Student: How does a binder grip a surface that mixes acidic side chains, small hydrophobic patches and the polar backbone of a strand? That is the problem at this site, where a helix lies beside a strand in a BolA family transcriptional regulator from Alphaproteobacteria.

The target sequence is: MPQLTDRLSRIHELLTEAFQPVELEITDDSAKHAGHAGARPEGETHYSVRIISAAFEGLSRVQIQRSVMLALQQEFDTGLHALALKANAPKS

The starting nanobody, numbered sequentially rather than by an antibody scheme, is: QLQLVESGGGLVQPGGSLRLSCEASGFIGEVLIDYWYRQAPGKQRELVAFITAGGRINYADSVKGRFTISRDNAKNTVYLQMNSLRPEDTAIYYCAKDIRSGRRSRRYWGKGTPVTVSS

Predicted starting complex, target first:
């Protein structure tokens, strides 16, 4: 059975498939949050995402955040604790 | 530094074929996903295809069955074989790579190669 990639790689795939972004940057911040709520010794709990996608055009910030959280639901179910999100539509 | 260079674009008649290549120079990280995007005049850049490091492939519905993404890891090169080209495939085609360095991944873009499908 093939091994799944790490959470950073899975987040890239999930967000790309859902939103087809023109910009995507992901940082694993888990080490910066060692000892905080939701942190685990193995890491992979805290991420920052910057994403630019036309799929966000016309959406409010709450709608964008909800759609991203939904796209990543399986990651939250399996240990993703916190996501710092900067999400915008392209253009200006 | 890391540079992505596309080649293989050009002018082709409807029904024709082109093969695009994307070569990386200065590569120093782990490539997580390779992509092809395109942007027609007046339109948003759109995803055409991607291939993950594990070999999972996805295509936009508009190109399924006509375009094939592939990768040659020995050459650090990704390809897009475009068959049965249509005028609506006319666009600037961009490769992109998500590259991990340490705990951060970032998307890097090529400069683009123009493709024109016209009789």
């Amino acid at each position: 059975m093939p091994q799944l990639t790490d959470r950073l790689s899975r987040i890239h795939e999930l967000l790309t498939e859902a939103f087809q972004p023109v910009e995507l940057e992901i940082t694993d911040d888990s080490a910066k949050h060692a000892g905080h709520a939701g942190a685990r010794p193995e890491g992979e709990t805290h991420y920052s995402v910057r994403i630019i996608s036309a799929a966000f055009e016309g959406l409010s910030r709450v709608q964008i955040q909800r759609s991203v959280m939904l796209a990543l639901q399986q990651e939250f179910d399996t240990g993703l604790h916190a996501l710092a999100l900067k999400a915008n539509a392209p253009k200006s | 530094q890391l540079q992505l260079v596309e080649s293989g674009g050009g002018l082709v008649q409807p029904g024709g074929s082109l093969r695009l290549s994307c070569e990386a120079s200065g590569f120093i990280g782990e490539v997580l996903i390779d992509y092809w995007y395109r942007q027609a005049p007046g339109k948003q850049r759109e995803l055409v295809a991607f291939i993950t490091a594990g070999g999972r492939i996805n295509y936009a519905d508009s190109v399924k069955g006509r375009f094939t993404i592939s990768r040659d890891n020995a050459k650090n090169t990704v390809y897009l074989q475009m068959n049965s080209l249509r005028p609506e495939d006319t666009a600037i085609y961009y490769c992109a790579k998500d590259i991990r360095s340490g705990r951060r991944s970032r998307r890097y873009w090529g400069k683009g190669t123009p493709v024109t499908v016209s009789s």

Tutor: The nanobody lays its CDR3 loop along the target's strand, around Leu24 to Asp28, while CDR1 and CDR2 face the helix carrying His12, Glu13 and Thr16. All structures and binding outcomes here are computed predictions rather than measurements. Each candidate is compared with the reference, the best design so far.

Student: In which direction does S105W shift predicted affinity?

Tutor: Sharply downward. In CDR3, Ser105 touches and hydrogen-bonds to the target's His12 and pairs backbones with Ile26. With tryptophan, no reliable bound arrangement emerges, perhaps because the large ring cannot fit between helix and strand.

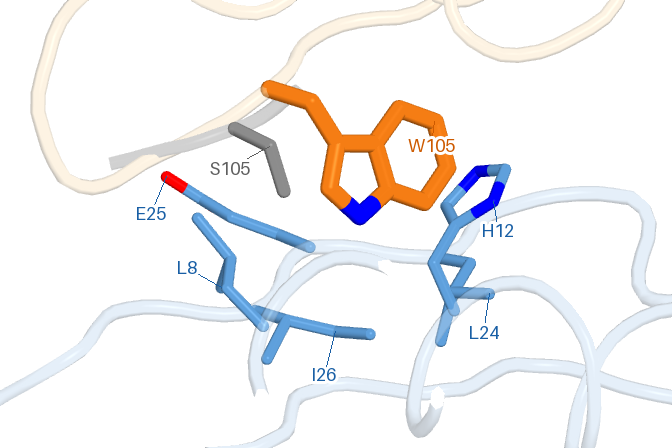
S105W is shown with the old side chain gray, the new one orange, and target residues Leu8, His12, Leu24, Glu25 and Ile26 blue. Each close-up shows one of several predicted models, with close polar atoms joined by dashes; the discussion ignores those that don't recur across predictions.

Student: Is R104M expected to enhance or reduce affinity?

Tutor: Neither, so the reference stays. Arg104 in CDR3 lies against the target's Glu25 and forms a salt bridge with it. Methionine keeps only the packing, which suggests that the charge pair adds little.

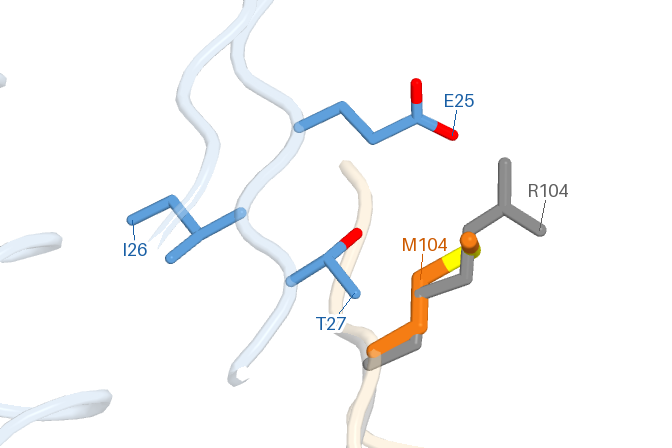
R104M is shown beside target residues Glu25, Ile26 and Thr27.

Student: Does the I33Y candidate outperform the reference at binding?

Tutor: Yes, it is predicted to, and it becomes the reference. Ile33 in CDR1 rests on the target's His12 and Glu13, whereas tyrosine rests on His12 and Thr16. The binder's Arg100 gains a hydrogen bond to target Ser9, while its Tyr35, Arg103 and Ser105 lose hydrogen bonds. The broad ring may cover the helix well enough to outweigh those losses.

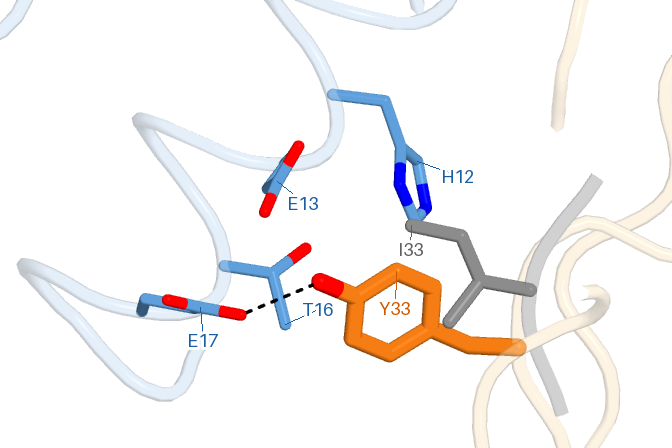
I33Y is shown with target residues His12, Glu13, Thr16 and Glu17.

Student: Which way does S105I move affinity?

Tutor: Upward in the prediction, and this substitution is carried forward with Tyr33. Isoleucine keeps serine's backbone pairing with target Ile26 and adds packing against Leu8 and His12, probably filling a small hydrophobic space. Elsewhere, binder Arg107 gains a backbone hydrogen bond with target Leu24, and binder Leu47 leaves target Gln20.

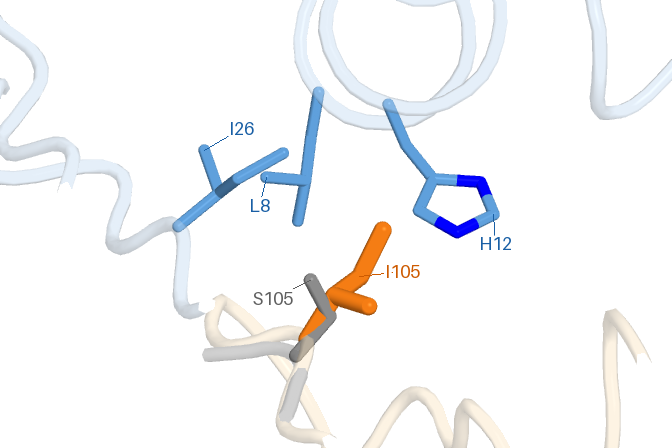
S105I is shown among target residues Leu8, His12 and Ile26.

Student: Should I expect I105Q to strengthen or weaken binding?

Tutor: Expect it to weaken, so isoleucine stays. Glutamine still meets the target's His12 and Ile26 and adds a hydrogen bond to the Leu24 backbone, but it loses Leu8. Binder Arg107 also loses its pairing with Leu24. A polar amide seems a poor exchange for hydrophobic packing here.

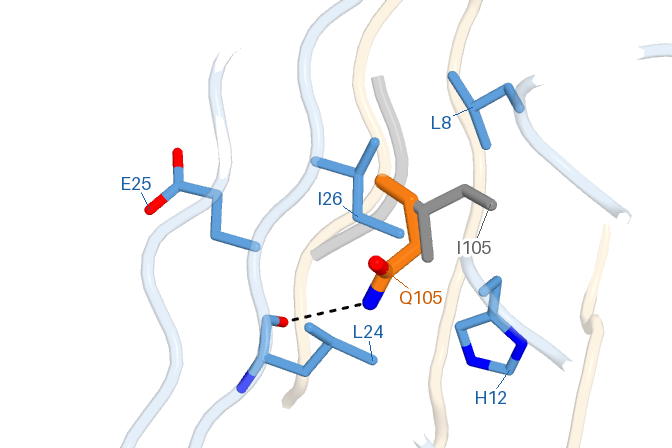
I105Q is shown with target residues Leu8, His12, Leu24, Glu25 and Ile26.

Student: Does the R103K candidate bind better than the reference?

Tutor: No, they are predicted to perform alike. At this CDR3 position, both arginine and lysine lean on the target's Asp28 and pair with its backbone. The charge is also conserved, so little changes.

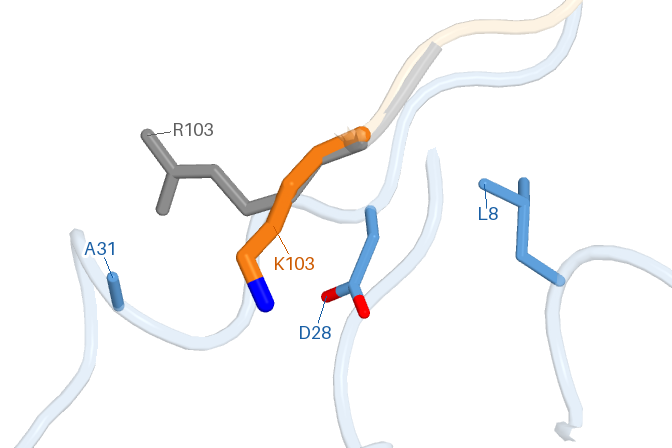
R103K is shown near target residues Leu8, Asp28 and Ala31.

Student: And in which direction does R103Y shift affinity?

Tutor: Neither; predicted affinity is about the same, and arginine stays. Tyrosine keeps the same contacts with target Asp28, while binder Leu47 returns to target Gln20. Since a neutral ring serves as well as either positive side chain, the backbone probably matters more than the charge.

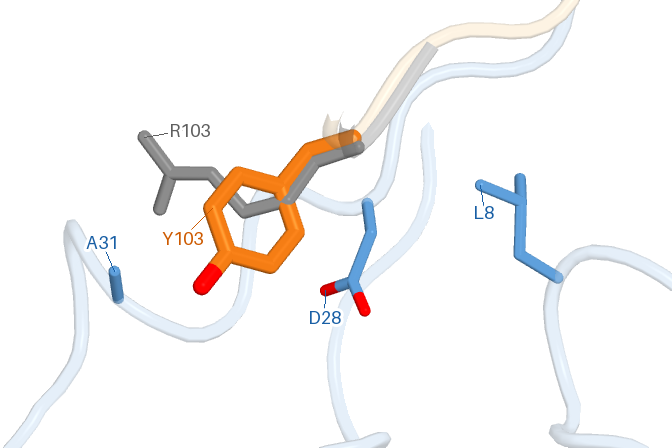
R103Y is shown near target residues Leu8, Asp28 and Ala31.

Student: Is L32H expected to be affinity-enhancing or affinity-reducing?

Tutor: It is expected to be neither. Leu32 in CDR1 touches the target's His12, whereas histidine touches Ser9, and binder Leu47 again meets target Gln20. The exchange appears roughly even, and the reference keeps leucine.

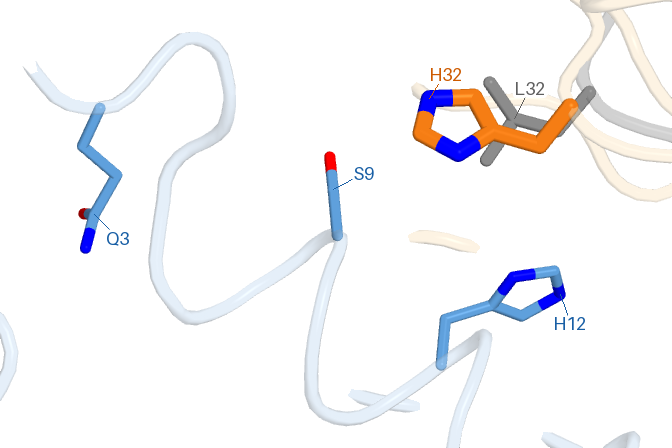
L32H is shown with target residues Gln3, Ser9 and His12.

Student: Does the R107K candidate outperform the reference?

Tutor: Yes, in modelled binding, so Lys107 joins Tyr33 and Ile105 in the reference. Arg107 in CDR3 hydrogen-bonds to the backbone of target Pro21. Lysine gives that up and lies against Val22, keeping the backbone pairing with Leu24. Its slimmer side chain may sit better along the strand.

Other contacts shift too, so the cause is uncertain. Binder Tyr33 gains packing with target Glu13, binder Trp109 loses a hydrogen bond to target Glu23, and binder Arg106 comes close to the target's likewise positive Arg50.

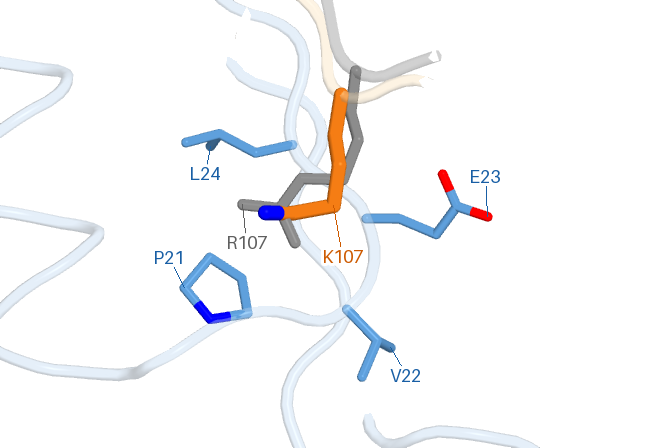
R107K is shown along target residues Pro21, Val22, Glu23 and Leu24.

Student: Which way does I105R shift affinity?

Tutor: Steeply downward, by prediction. Isoleucine nestles against the target's Leu8 and His12, but the arginine candidate has no trustworthy placement, so its contacts cannot be read. Together with tryptophan and glutamine, it suggests a confined space that suits a nonpolar side chain of moderate size.

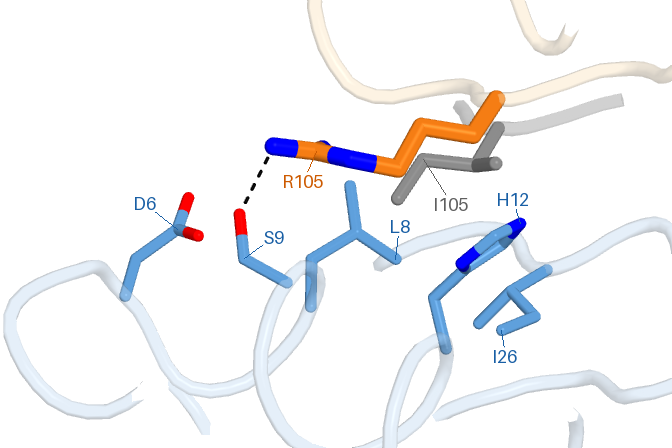
I105R is shown with target residues Asp6, Leu8, Ser9, His12 and Ile26.

Student: Is D98E expected to raise or reduce affinity?

Tutor: It is expected to reduce it. Asp98 in CDR3 both hydrogen-bonds to the target's His12 and packs against it, while glutamate keeps only the bond. Binder Gln44 also loses its hydrogen bond to target Glu57, and binder Arg56 its salt bridges to target Glu13 and Glu17. The charge is unchanged, so the extra length probably disturbs the fit.

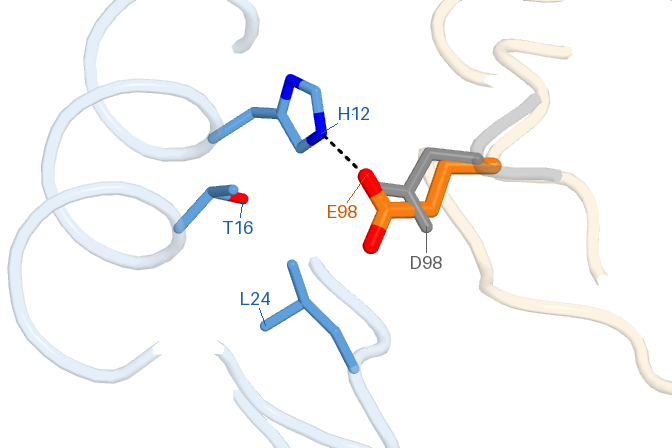
D98E is shown beside target residues His12, Thr16 and Leu24.

Student: Does the A53S candidate beat the reference at binding?

Tutor: No, the predictions put them level. Neither alanine nor serine at this CDR2 position makes a lasting contact with the target, so the added hydroxyl seems to have little to offer. Binder Arg56 loses its salt bridge to target Glu17 at no evident cost.

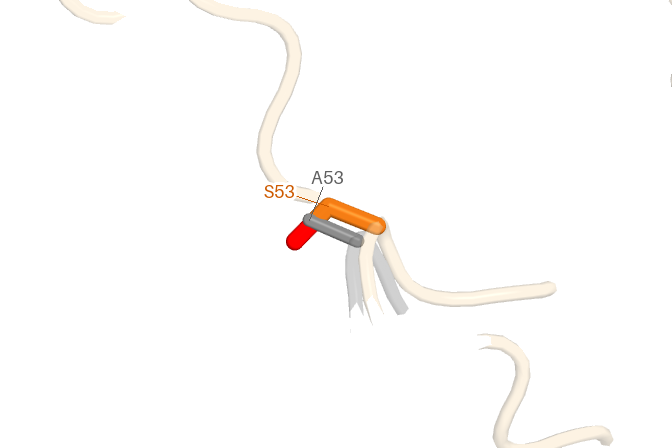
A53S is shown with no target residue close enough to be drawn.

Student: In which direction does R106P move affinity?

Tutor: Downward, with a large predicted drop. Arg106 in CDR3 lies against the target's Glu25, though near the like charge of Arg50. Proline removes that possible repulsion but holds no stable contact. Binder Leu32 loses target His12, and binder Tyr33 trades its contacts with target Glu13 for a hydrogen bond to Glu17. New packing by the binder's Tyr37 and Gln44 does not compensate. Proline restricts the backbone, so it plausibly distorts the stretch that pairs with the target's strand.

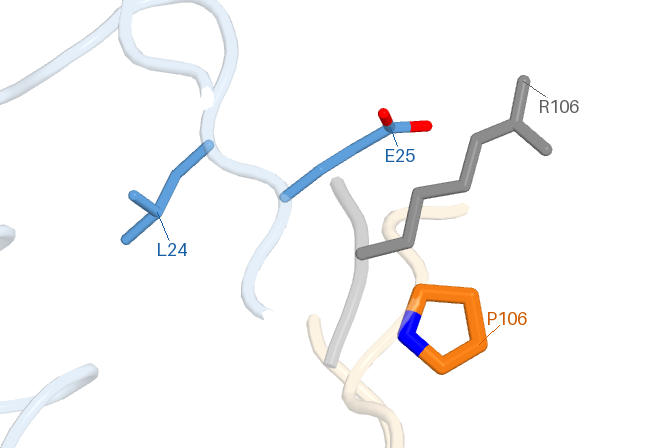
R106P is shown next to target residues Leu24 and Glu25.

Student: Should R56Y enhance or reduce affinity?

Tutor: It is expected to do neither. Arg56 in CDR2 forms salt bridges with the target's Glu13 and Glu17, and tyrosine makes no persistent contact in their place. Those bridges may be worth little because water competes for the charged groups.

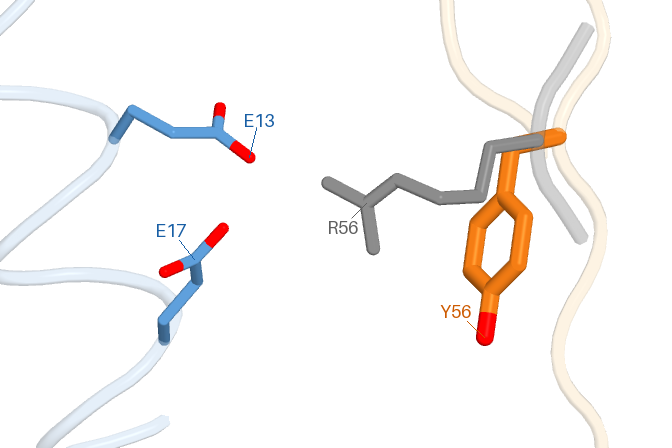
R56Y is shown with target residues Glu13 and Glu17.

Student: Does the R56E candidate outperform the reference?

Tutor: No, their computed binding is alike, and arginine stays. Glutamate also loses the bridges to target Glu13 and Glu17 and finds no steady partner. That even a reversed charge is tolerated suggests this side chain can turn toward solvent.

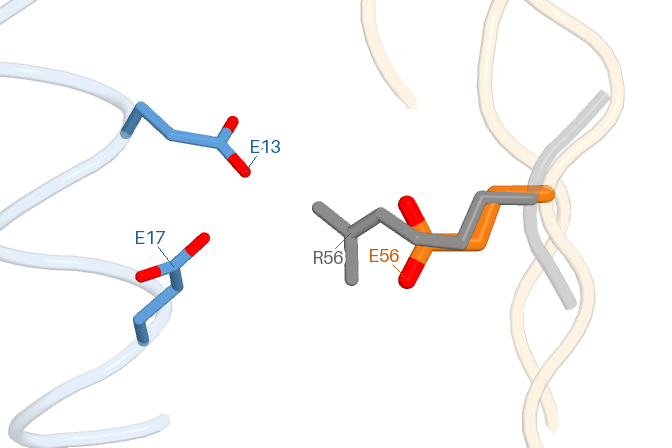
R56E is shown with target residues Glu13 and Glu17.

Student: Which way does D98T shift affinity?

Tutor: Downward; predicted affinity drops. Like aspartate, threonine touches and hydrogen-bonds to target His12, so the local contacts do not explain it. Elsewhere, among other shifts, binder Tyr33 loses its packing and hydrogen bond with target Glu13. Given the glutamate result, position 98 may need both short reach and negative charge.

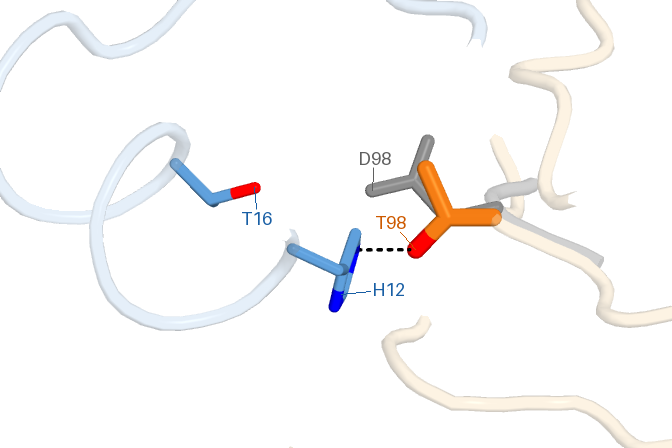
D98T is shown beside target residues His12 and Thr16.

Student: Which design comes out best overall?

Tutor: The one carrying I33Y/S105I/R107K, which is predicted to bind far better than the start. Its sequence is: QLQLVESGGGLVQPGGSLRLSCEASGFIGEVLYDYWYRQAPGKQRELVAFITAGGRINYADSVKGRFTISRDNAKNTVYLQMNSLRPEDTAIYYCAKDIRSGRRIRKYWGKGTPVTVSS

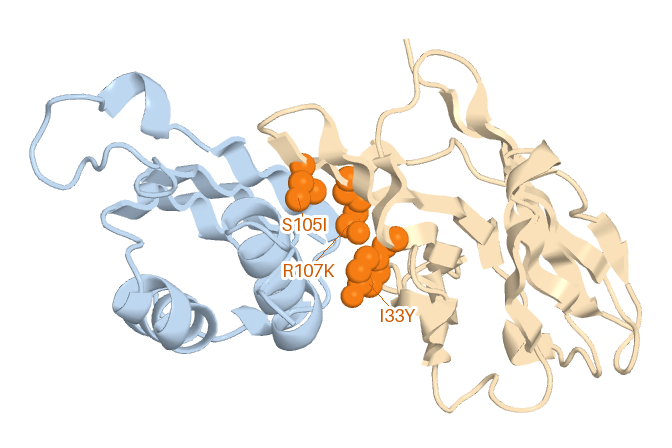
The whole final complex is shown with the target pale blue, the binder pale orange and the I33Y/S105I/R107K side chains as orange spheres.

Student: So what does this target want from a binder?

Tutor: The predictions favor a CDR3 that pairs its backbone with the target's strand, with binder positions 103, 105 and 107 meeting target Asp28, Ile26 and Leu24, respectively. Position 105 does best with a medium-sized hydrophobic side chain, isoleucine, against target Leu8 and His12, and position 107 with lysine against target Val22. On the helix side, they favor tyrosine at 33 across target His12, Glu13 and Thr16, and a short, acidic aspartate at 98 bonded to His12.

The salt bridges from binder positions 56 and 104 appear dispensable, and positions 32, 53 and 103 tolerate the substitutions tried. The predictions argue against bulky, charged or polar replacements for Ile105, a longer or neutral replacement for Asp98, and proline at 106, within the stretch that follows the target's strand.